# Side-chain swaps in a nanobody against a MarR family regulator

The surface covered by the nanobody consisted of the end of one helix, the loop following it, and a second helical stretch further along the target chain. It offered phenylalanines and a proline, bordered by charged side chains. The target was a MarR family transcriptional regulator from Bacillota, possibly a single domain of it.

Target sequence: MFTIEEFLRISNQMRDYYTKKIKDSFQEFNFSPNEISILIILKNNSTITTSTELKVVLGVSKTLISRSVDSLEKKGLIRICIDGKDTRIHHLRLTDRCQPVLKIIDEEIGKINRTLFYDVSVEEMKSLKQTMNKLQKRVEEGK

Starting nanobody: DVQLQASGGGSVQAGGSLRLSCVASQNLNDEVEMGWYRQVPGSQRERVALIYKKGTLYAGSVEGRFTISRDNAKNSIYLQMNNLKPEDSAVYYCRADADREYWGQGTQVTVSS

Here is the predicted structure of the unmutated complex.
Amino acid sequence: MFTIEEFLRISNQMRDYYTKKIKDSFQEFNFSPNEISILIILKNNSTITTSTELKVVLGVSKTLISRSVDSLEKKGLIRICIDGKDTRIHHLRLTDRCQPVLKIIDEEIGKINRTLFYDVSVEEMKSLKQTMNKLQKRVEEGK
Amino acid sequence: DVQLQASGGGSVQAGGSLRLSCVASQNLNDEVEMGWYRQVPGSQRERVALIYKKGTLYAGSVEGRFTISRDNAKNSIYLQMNNLKPEDSAVYYCRADADREYWGQGTQVTVSS
């Protein structure tokens, strides 16, 4: 029987694989792993826009998020936009200068997906998504 | 097929400057991704400077010292290399990623201390 302990172990292995592949794809360039992770989150999640939200998603210290955000802004890759209704809320947005970085990310994620899911059928992927959705719902209910 | 001709290499003292040129045999629009790469014998070819329609990306080792630019009227890209260091010594290749990947023949840069 597949256990939660085995799921967590495999998930950690997949995360380590993903993180290493992304890091290696930027080996010539001056980016920290957290900087790249922030760019990926902002690219893929239109509803995650603040440093507080990024801290929660990434599970890292406030200091590390702040340092990475400052570095990305200094590089011109993100900009800070004031919320239209509450000026105390600062939203992070990708700039057009991020295009080269996002292109490298997309190419590497494509390679990772092809490698990891090479012999996984459409039916297996559908079943996996359905299973993950059931587990996620159960976790939300037990809060 | 696209042919890329790189030139502008040479020998220079540390702290000096060089400007590399890469001319394409046919008109490449600004949608074509281009860049400069370099290789030291026995090592993998590394990315130095990339130019896209909406931005550039520089290797950390050259940022602030090198500038890539594009002149579409001349079908060319350039690499202005300032404050050169001995570790910048390599063969420099230009690359274009159009309908397929094209490489120039390379131009040698040698920086003496």
């Amino acid at each position: 029987m597949f256990t939660i302990e085995e799921f967590l172990r495999i998930s950690n292995q997949m995360r380590d694989y993903y993180t290493k592949k992304i890091k290696d794809s930027f080996q010539e360039f001056n980016f920290s792993p957290n900087e790249i992770s922030i760019l990926i989150i902002l690219k893929n999640n239109s509803t995650i826009t603040t440093s507080t939200e990024l801290k929660v998603v990434l599970g890292v210290s406030k200091t590390l998020i702040s340092r990475s955000v400052d570095s990305l802004e200094k590089k011109g890759l993100i900009r800070i936009c004031i919320d239209g209704k509450d000026t105390r809320i600062h939203h992070l947005r990708l700039t057009d200068r991020c295009q080269p970085v996002l292109k490298i990310i997309d190419e590497e994620i494509g390679k990772i997906n092809r490698t990891l899911f090479y012999d996984v059928s459409v039916e297996e992927m559908k079943s996996l998504k359905q299973t993950m959705n059931k587990l996620q719902k159960r976790v939300e209910e037990g809060k | 097929d696209v042919q890329l001709q790189a030139s502008g290499g040479g020998s220079v003292q540390a702290g000096g400057s060089l400007r590399l040129s890469c001319v394409a045999s046919q008109n490449l629009n600004d949608e074509v991704e281009m860049g400069w790469y370099r290789q030291v014998p026995g090592s993998q070819r590394e990315r130095v400077a990339l130019i896209y329609k909406k931005g550039t990306l520089y290797a950390g080792s050259v940022e602030g010292r090198f500038t890539i630019s594009r002149d579409n009227a001349k079908n060319s890209i350039y690499l202005q290399m300032n404050n050169l260091k001995p570790e910048d010594s390599a063969v420099y290749y230009c690359r274009a990623d159009a309908d397929r990947e094209y490489w120039g023949q390379g131009t040698q840069v040698t920086v003496s201390s």

All structures and binding effects described here were predicted by computer, not measured. Nanobody residues are numbered sequentially rather than by an antibody scheme.

Initially, the nanobody's CDR2 lay across the target's Phe29, Phe31 and Pro100. From the framework, Arg47 formed a salt bridge with target Glu28 and hydrogen-bonded to the backbone of target Ser25, while Gly60 made a backbone hydrogen bond with Glu28. Each step applied swaps to the parent, meaning the best design up to that point.

## 1. Leu57Ile

Leu57, in CDR2, rested against the target's Phe29, Phe31 and Pro100. With isoleucine there, the nanobody was expected to be a much weaker binder, and no reliable complex emerged. Isoleucine is equally large but branches nearer the backbone, which may have spoiled the fit to this hydrophobic patch.

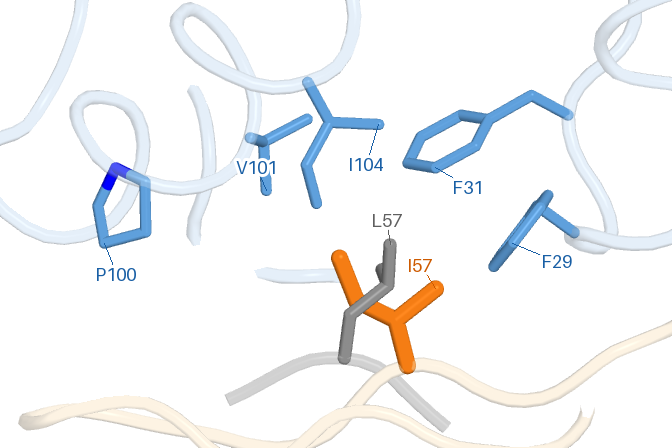
Leu57Ile near target Phe29, Phe31 and Pro100, with the old side chain gray, the new one orange and target residues blue. These views use one predicted model apiece and draw its polar contacts as dashes; a bond that most other predictions lack is treated as absent in the text.

## 2. Gly55Ile + Tyr58Asn

In CDR2, Gly55 grazed the target's Pro100 and Tyr58 grazed its Phe29. The variant was expected to be a far weaker binder and could not be placed with confidence. Added bulk at 55 or polarity at 58 could have been responsible.

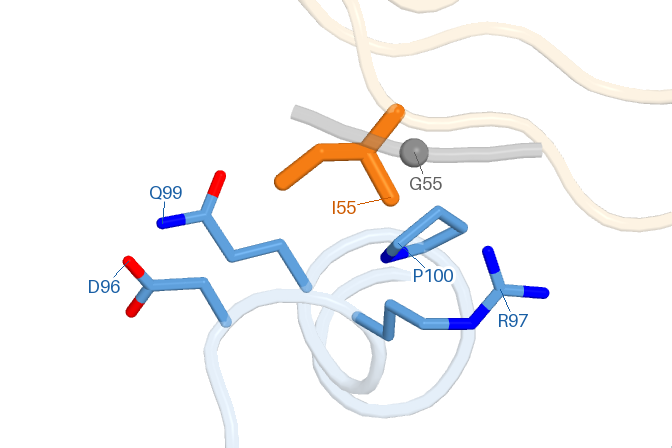
Gly55Ile near target Asp96, Arg97, Gln99 and Pro100.

## 3. Ala59Thr

Ala59 of CDR2 lay against target Glu28. Threonine gave what was expected to be a much weaker binder, without a dependable bound position. A branched side chain may have crowded the neighbouring backbone hydrogen bond from Gly60.

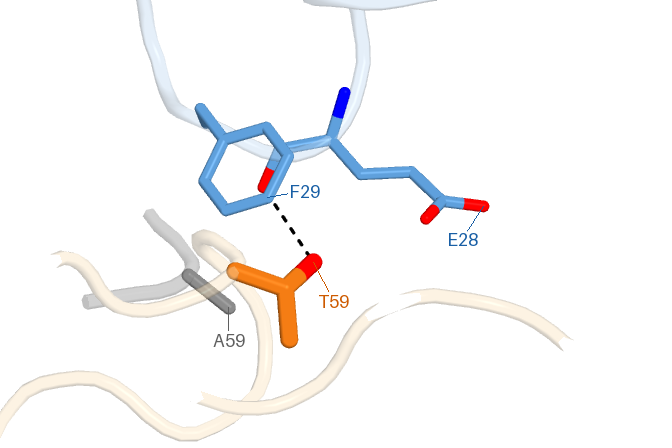
Ala59Thr beside target Glu28 and Phe29.

## 4. Tyr52Ser

The ring of CDR2's Tyr52 leaned on the target's Pro100 and Lys103. The serine variant was expected to be a far weaker binder, and its placement was uncertain. Serine kept a hydroxyl but presumably could not replace the flat surface that aromatic rings offer to proline and lysine.

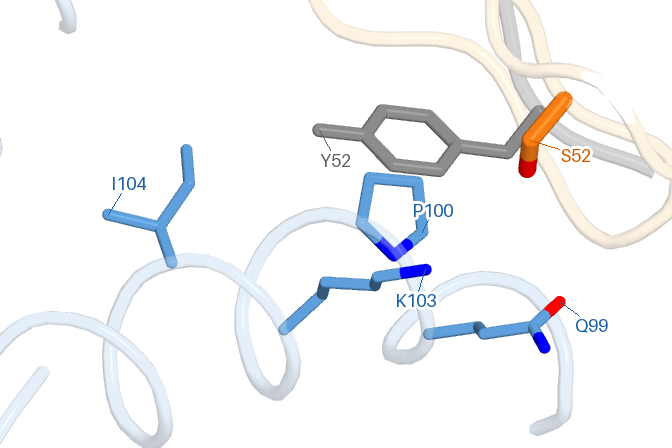
Tyr52Ser laid onto the earlier design's pose, near target Pro100 and Lys103.

## 5. Lys54Gln

Lys54, also in CDR2, formed a salt bridge with target Asp96 and a backbone hydrogen bond to target Gln99, touching both residues. The variant was expected to be about as strong a binder as the parent, which was retained. Gln54 lost both polar interactions and sat against Gln99 and Pro100. Either the salt bridge contributed little or the new packing offset its loss.

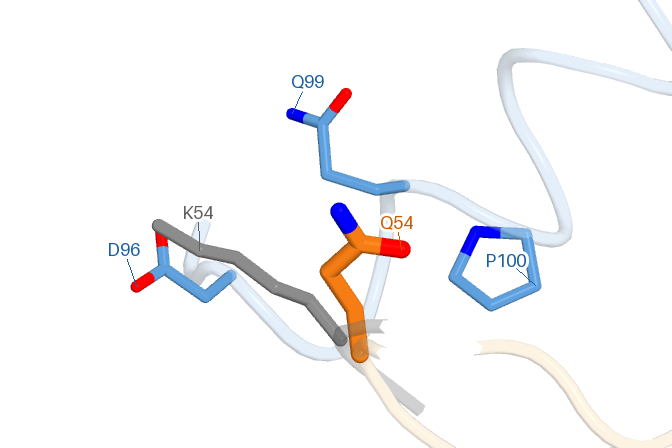
Lys54Gln near target Asp96, Gln99 and Pro100.

## 6. Tyr52Asn

Asparagine next replaced the tyrosine lying on target Pro100 and Lys103. A much weaker binder was expected, and no credible complex was found. Like serine, the short polar amide probably left this surface uncovered.

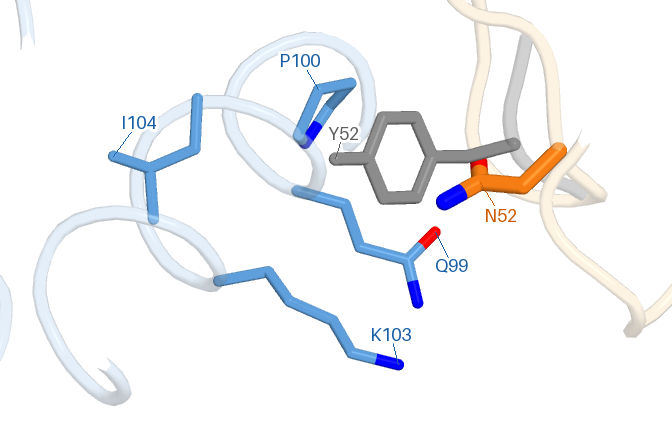
Tyr52Asn laid onto the earlier design's pose, near target Pro100 and Lys103.

## 7. Tyr58Leu

The nanobody's Tyr58 made only glancing contact with target Phe29. The leucine variant was expected to be a stronger binder and became the parent. Leu58 was just as marginal to the interface, so the contacts did not explain the gain.

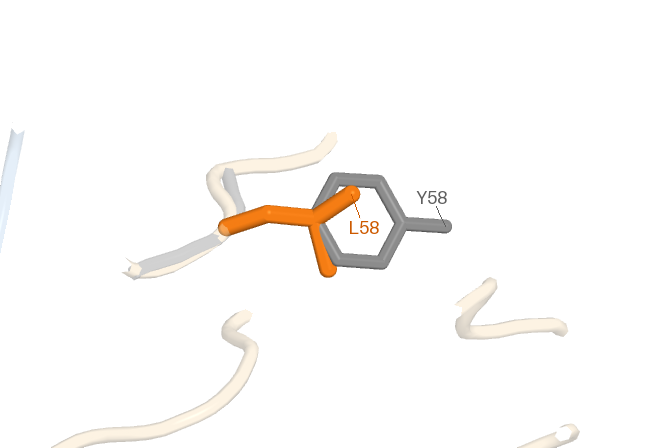
Tyr58Leu, with no target residue close enough to be drawn.

## 8. Glu33Asp

Glu33, in CDR1, lay against target Lys103 and formed a salt bridge with it, but also approached the like-charged target Glu107. Shortening it produced what was expected to be a stronger binder, and Asp33 was carried forward with Leu58. Aspartate gave up the packing but kept the bridge and stayed clear of Glu107, plausibly easing repulsion.

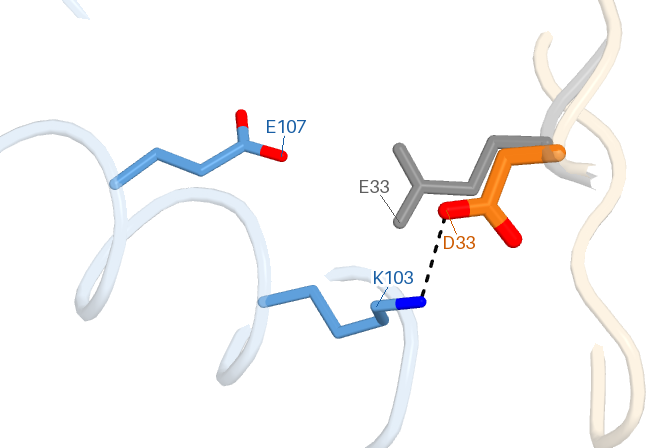
Glu33Asp near target Lys103 and Glu107.

## 9. Thr56Arg

Thr56 of CDR2 only brushed target Pro100. With arginine, the design was expected to be a much weaker binder. Arg56 made the same faint contact, leaving the loss unexplained by the interface.

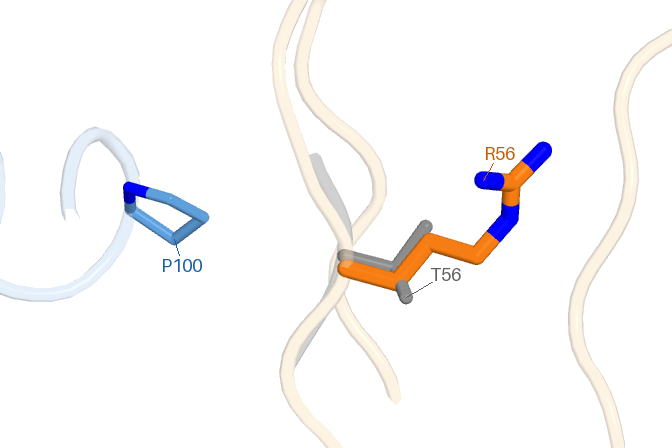
Thr56Arg beside target Pro100.

## 10. Tyr52Trp + Ala59Arg

These swaps enlarged Tyr52, which met target Pro100 and Lys103, and Ala59, which met target Glu28. Together they were expected to make a far weaker binder, and the binding arrangement was unresolved. Either could have caused crowding, even though arginine's charge complements Glu28.

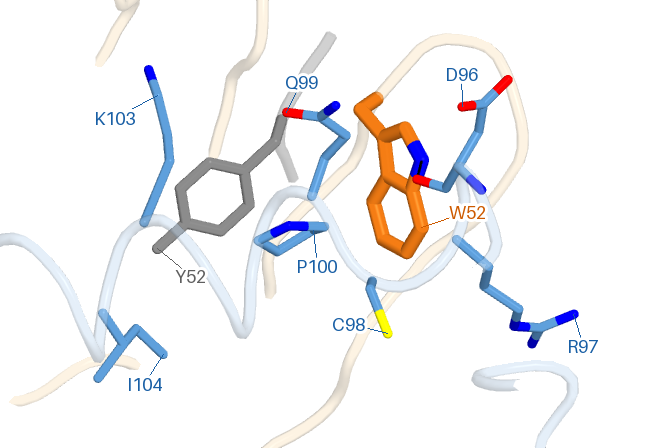
Tyr52Trp near target Gln99, Pro100, Lys103 and Ile104.

## 11. Asp33Glu + Gly55Ser

The nanobody's Asp33 bridged to target Lys103, while Gly55 hardly reached target Pro100. The double variant was expected to be a stronger binder and became the parent, retaining Leu58.

Glu33 regained its packing on Lys103 and its proximity to Glu107. Ser55 hydrogen-bonded to the backbone of target Asp96 and lay against target Arg97 and Pro100. Elsewhere, Leu50 reached target Ile104, and Tyr52 and Lys53 reached target Gln99, while Lys54 lost its packing on Asp96 and its contacts with Gln99.

This design differed from that of step 7 only by Ser55, which points to serine as the source of the gain. Its small hydroxyl-bearing side chain seemed well suited to an accessible stretch of target backbone.

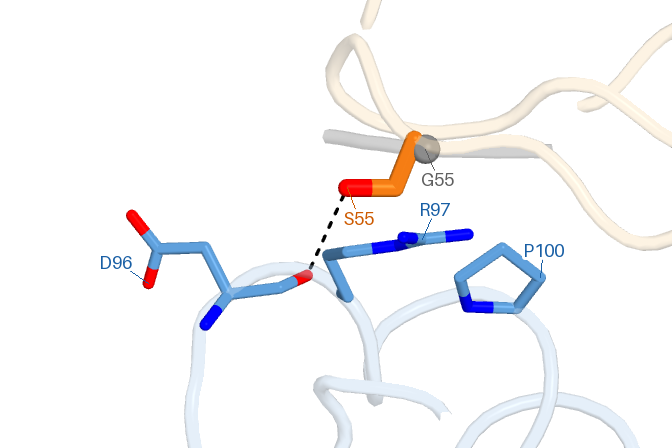
Gly55Ser near target Asp96, Arg97 and Pro100.

## 12. Thr56Arg + Leu57Ile

In the new parent, Thr56 skimmed target Pro100, and Leu57 contacted target Phe29, Phe31, Pro100 and Val101. The combination was expected to be a much weaker binder and yielded no trustworthy complex. Each swap had been unfavourable alone, so both may have contributed.

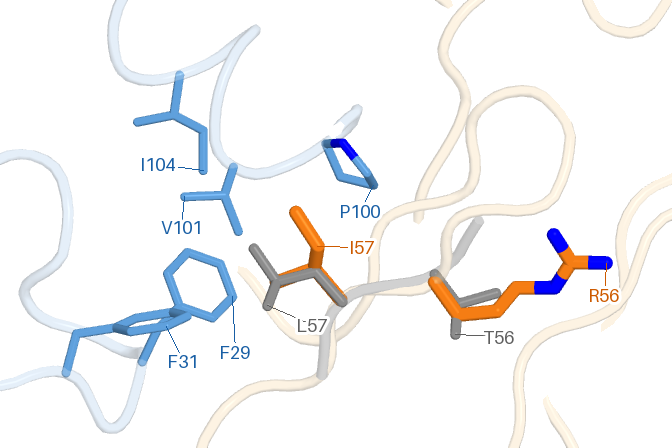
Leu57Ile and Thr56Arg laid onto the earlier design's pose, near target Phe29, Phe31, Pro100 and Val101.

## 13. Thr56Arg

Thr56, at the fringe of target Pro100, was swapped alone, now with Ser55 beside it. Again a far weaker binder was expected, this time without a settled bound position. Since threonine offered so little contact, arginine may have acted by disturbing the shape of CDR2.

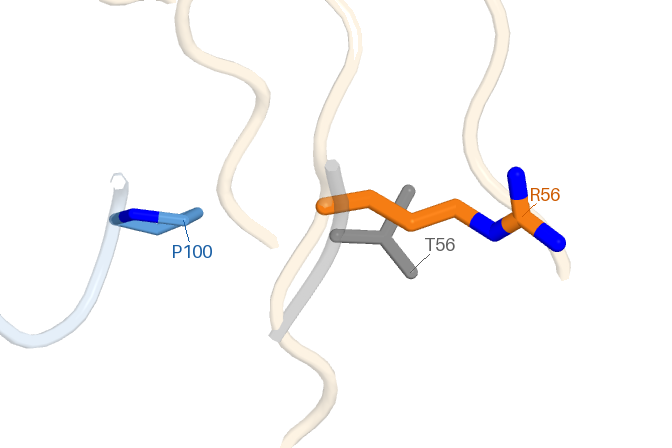
Thr56Arg next to target Pro100.

## 14. Lys53Asn + Leu57Phe

Lys53 of CDR2 touched target Gln99, and Leu57 occupied the patch around target Phe29 and Phe31. The resulting nanobody was expected to be a much weaker binder and could not be positioned reliably. Phenylalanine may have been too bulky, but its effect could not be separated from that of Asn53.

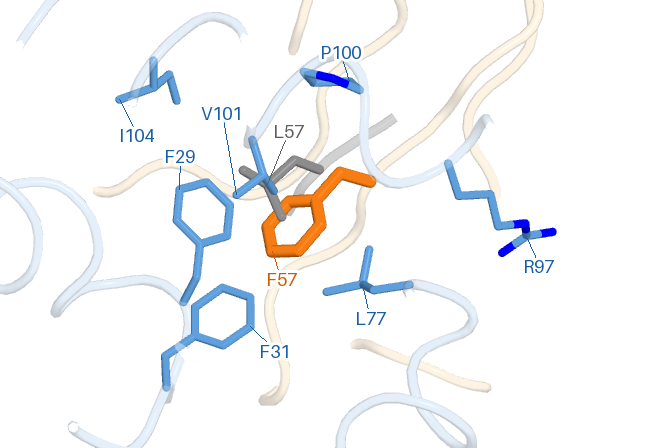
Leu57Phe among target Phe29, Phe31, Pro100, Val101 and Ile104.

## 15. Leu57Ile

Isoleucine alone replaced Leu57, whose contacts in this parent included target Val101. The variant was expected to be a far weaker binder. Ile57 still met Phe29, Phe31 and Pro100 but missed Val101, suggesting that leucine's more distant branch reached further into the patch.

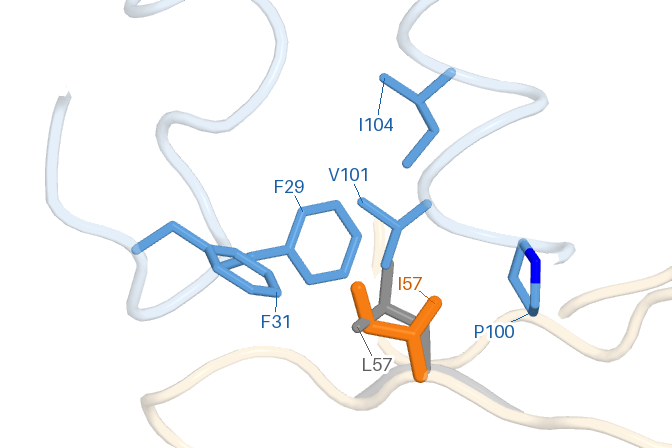
Leu57Ile near target Phe29, Phe31, Pro100 and Val101.

## 16. Leu57Ala

This swap trimmed the leucine lying on target Phe29, Phe31, Pro100 and Val101 to a methyl group. A much weaker binder was expected, with no convincing bound arrangement. Alanine probably left the hydrophobic patch unfilled.

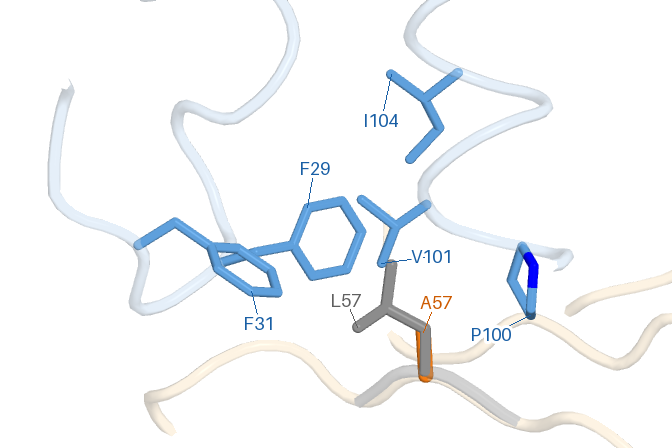
Leu57Ala laid onto the earlier design's pose, near target Phe29, Phe31, Pro100 and Val101.

## 17. Tyr52Trp

Tyr52 now lay against target Gln99, Pro100 and Lys103. Tryptophan alone was expected to make the nanobody a far weaker binder, and the complex was poorly defined. Taken with the serine and asparagine results, this suggested a site needing a ring of about tyrosine's size and shape.

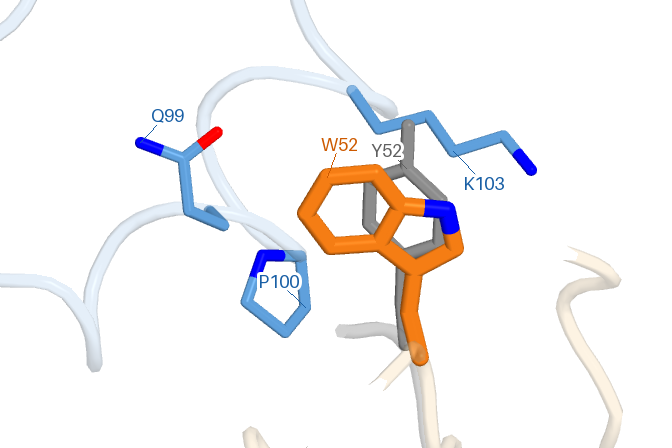
Tyr52Trp near target Gln99, Pro100 and Lys103.

## 18. Glu31Asp + Leu57Ile

The nanobody's Glu31, in CDR1, had no consistent target contact, whereas Leu57 covered target Phe29, Phe31, Pro100 and Val101. The variant was expected to be a weaker binder, so the parent stood. Asp31 made no consistent contact either, Ile57 again missed Val101, and Glu33 lost its salt bridge to target Lys103. The decline was milder than with Leu57Ile alone, for reasons the contacts did not reveal.

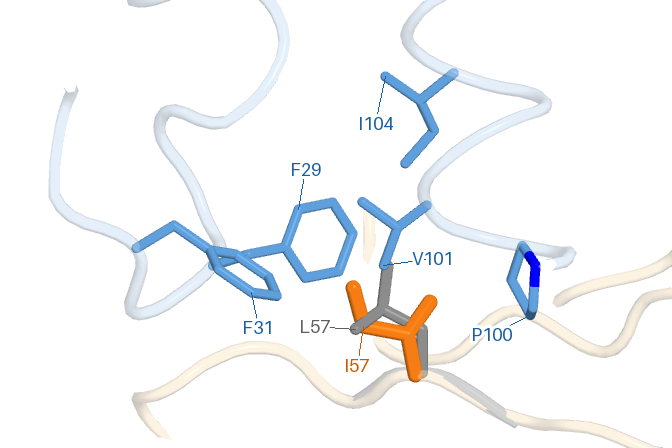
Leu57Ile beside target Phe29, Phe31, Pro100 and Val101.

## The resulting design and what the target favours

The best design came from step 11 and differed from the start by Gly55Ser + Tyr58Leu. It was expected to be a much stronger binder than the starting nanobody, although its interface was modelled with only moderate confidence.

Final nanobody: DVQLQASGGGSVQAGGSLRLSCVASQNLNDEVEMGWYRQVPGSQRERVALIYKKSTLLAGSVEGRFTISRDNAKNSIYLQMNNLKPEDSAVYYCRADADREYWGQGTQVTVSS

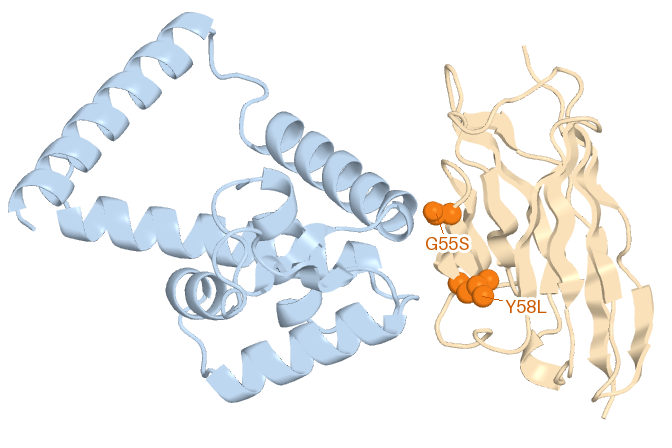
The final complex, with the target pale blue, the nanobody pale orange and side chains that differ from the start as orange spheres.

The predictions favoured a closely fitted CDR2: leucine at 57 against the target's Phe29, Phe31, Pro100 and Val101, tyrosine at 52 against its Gln99, Pro100 and Lys103, and serine at 55 bonding to the backbone of its Asp96. Alanine suited position 59, and leucine was preferred to tyrosine at 58.

Around this core, target Lys103 paired with an acid at nanobody position 33 and with Asp97 of CDR3, although target Glu107 lay close by. Framework Arg47 and Gly60 held target Glu28 but were never varied. The salt bridge from Lys54 appeared dispensable.

The predictions argued against isoleucine or alanine at 57, small polar residues or tryptophan at 52, threonine at 59, and arginine at 56. On this surface, matching the shape of a side chain appeared to matter more than keeping its chemical class.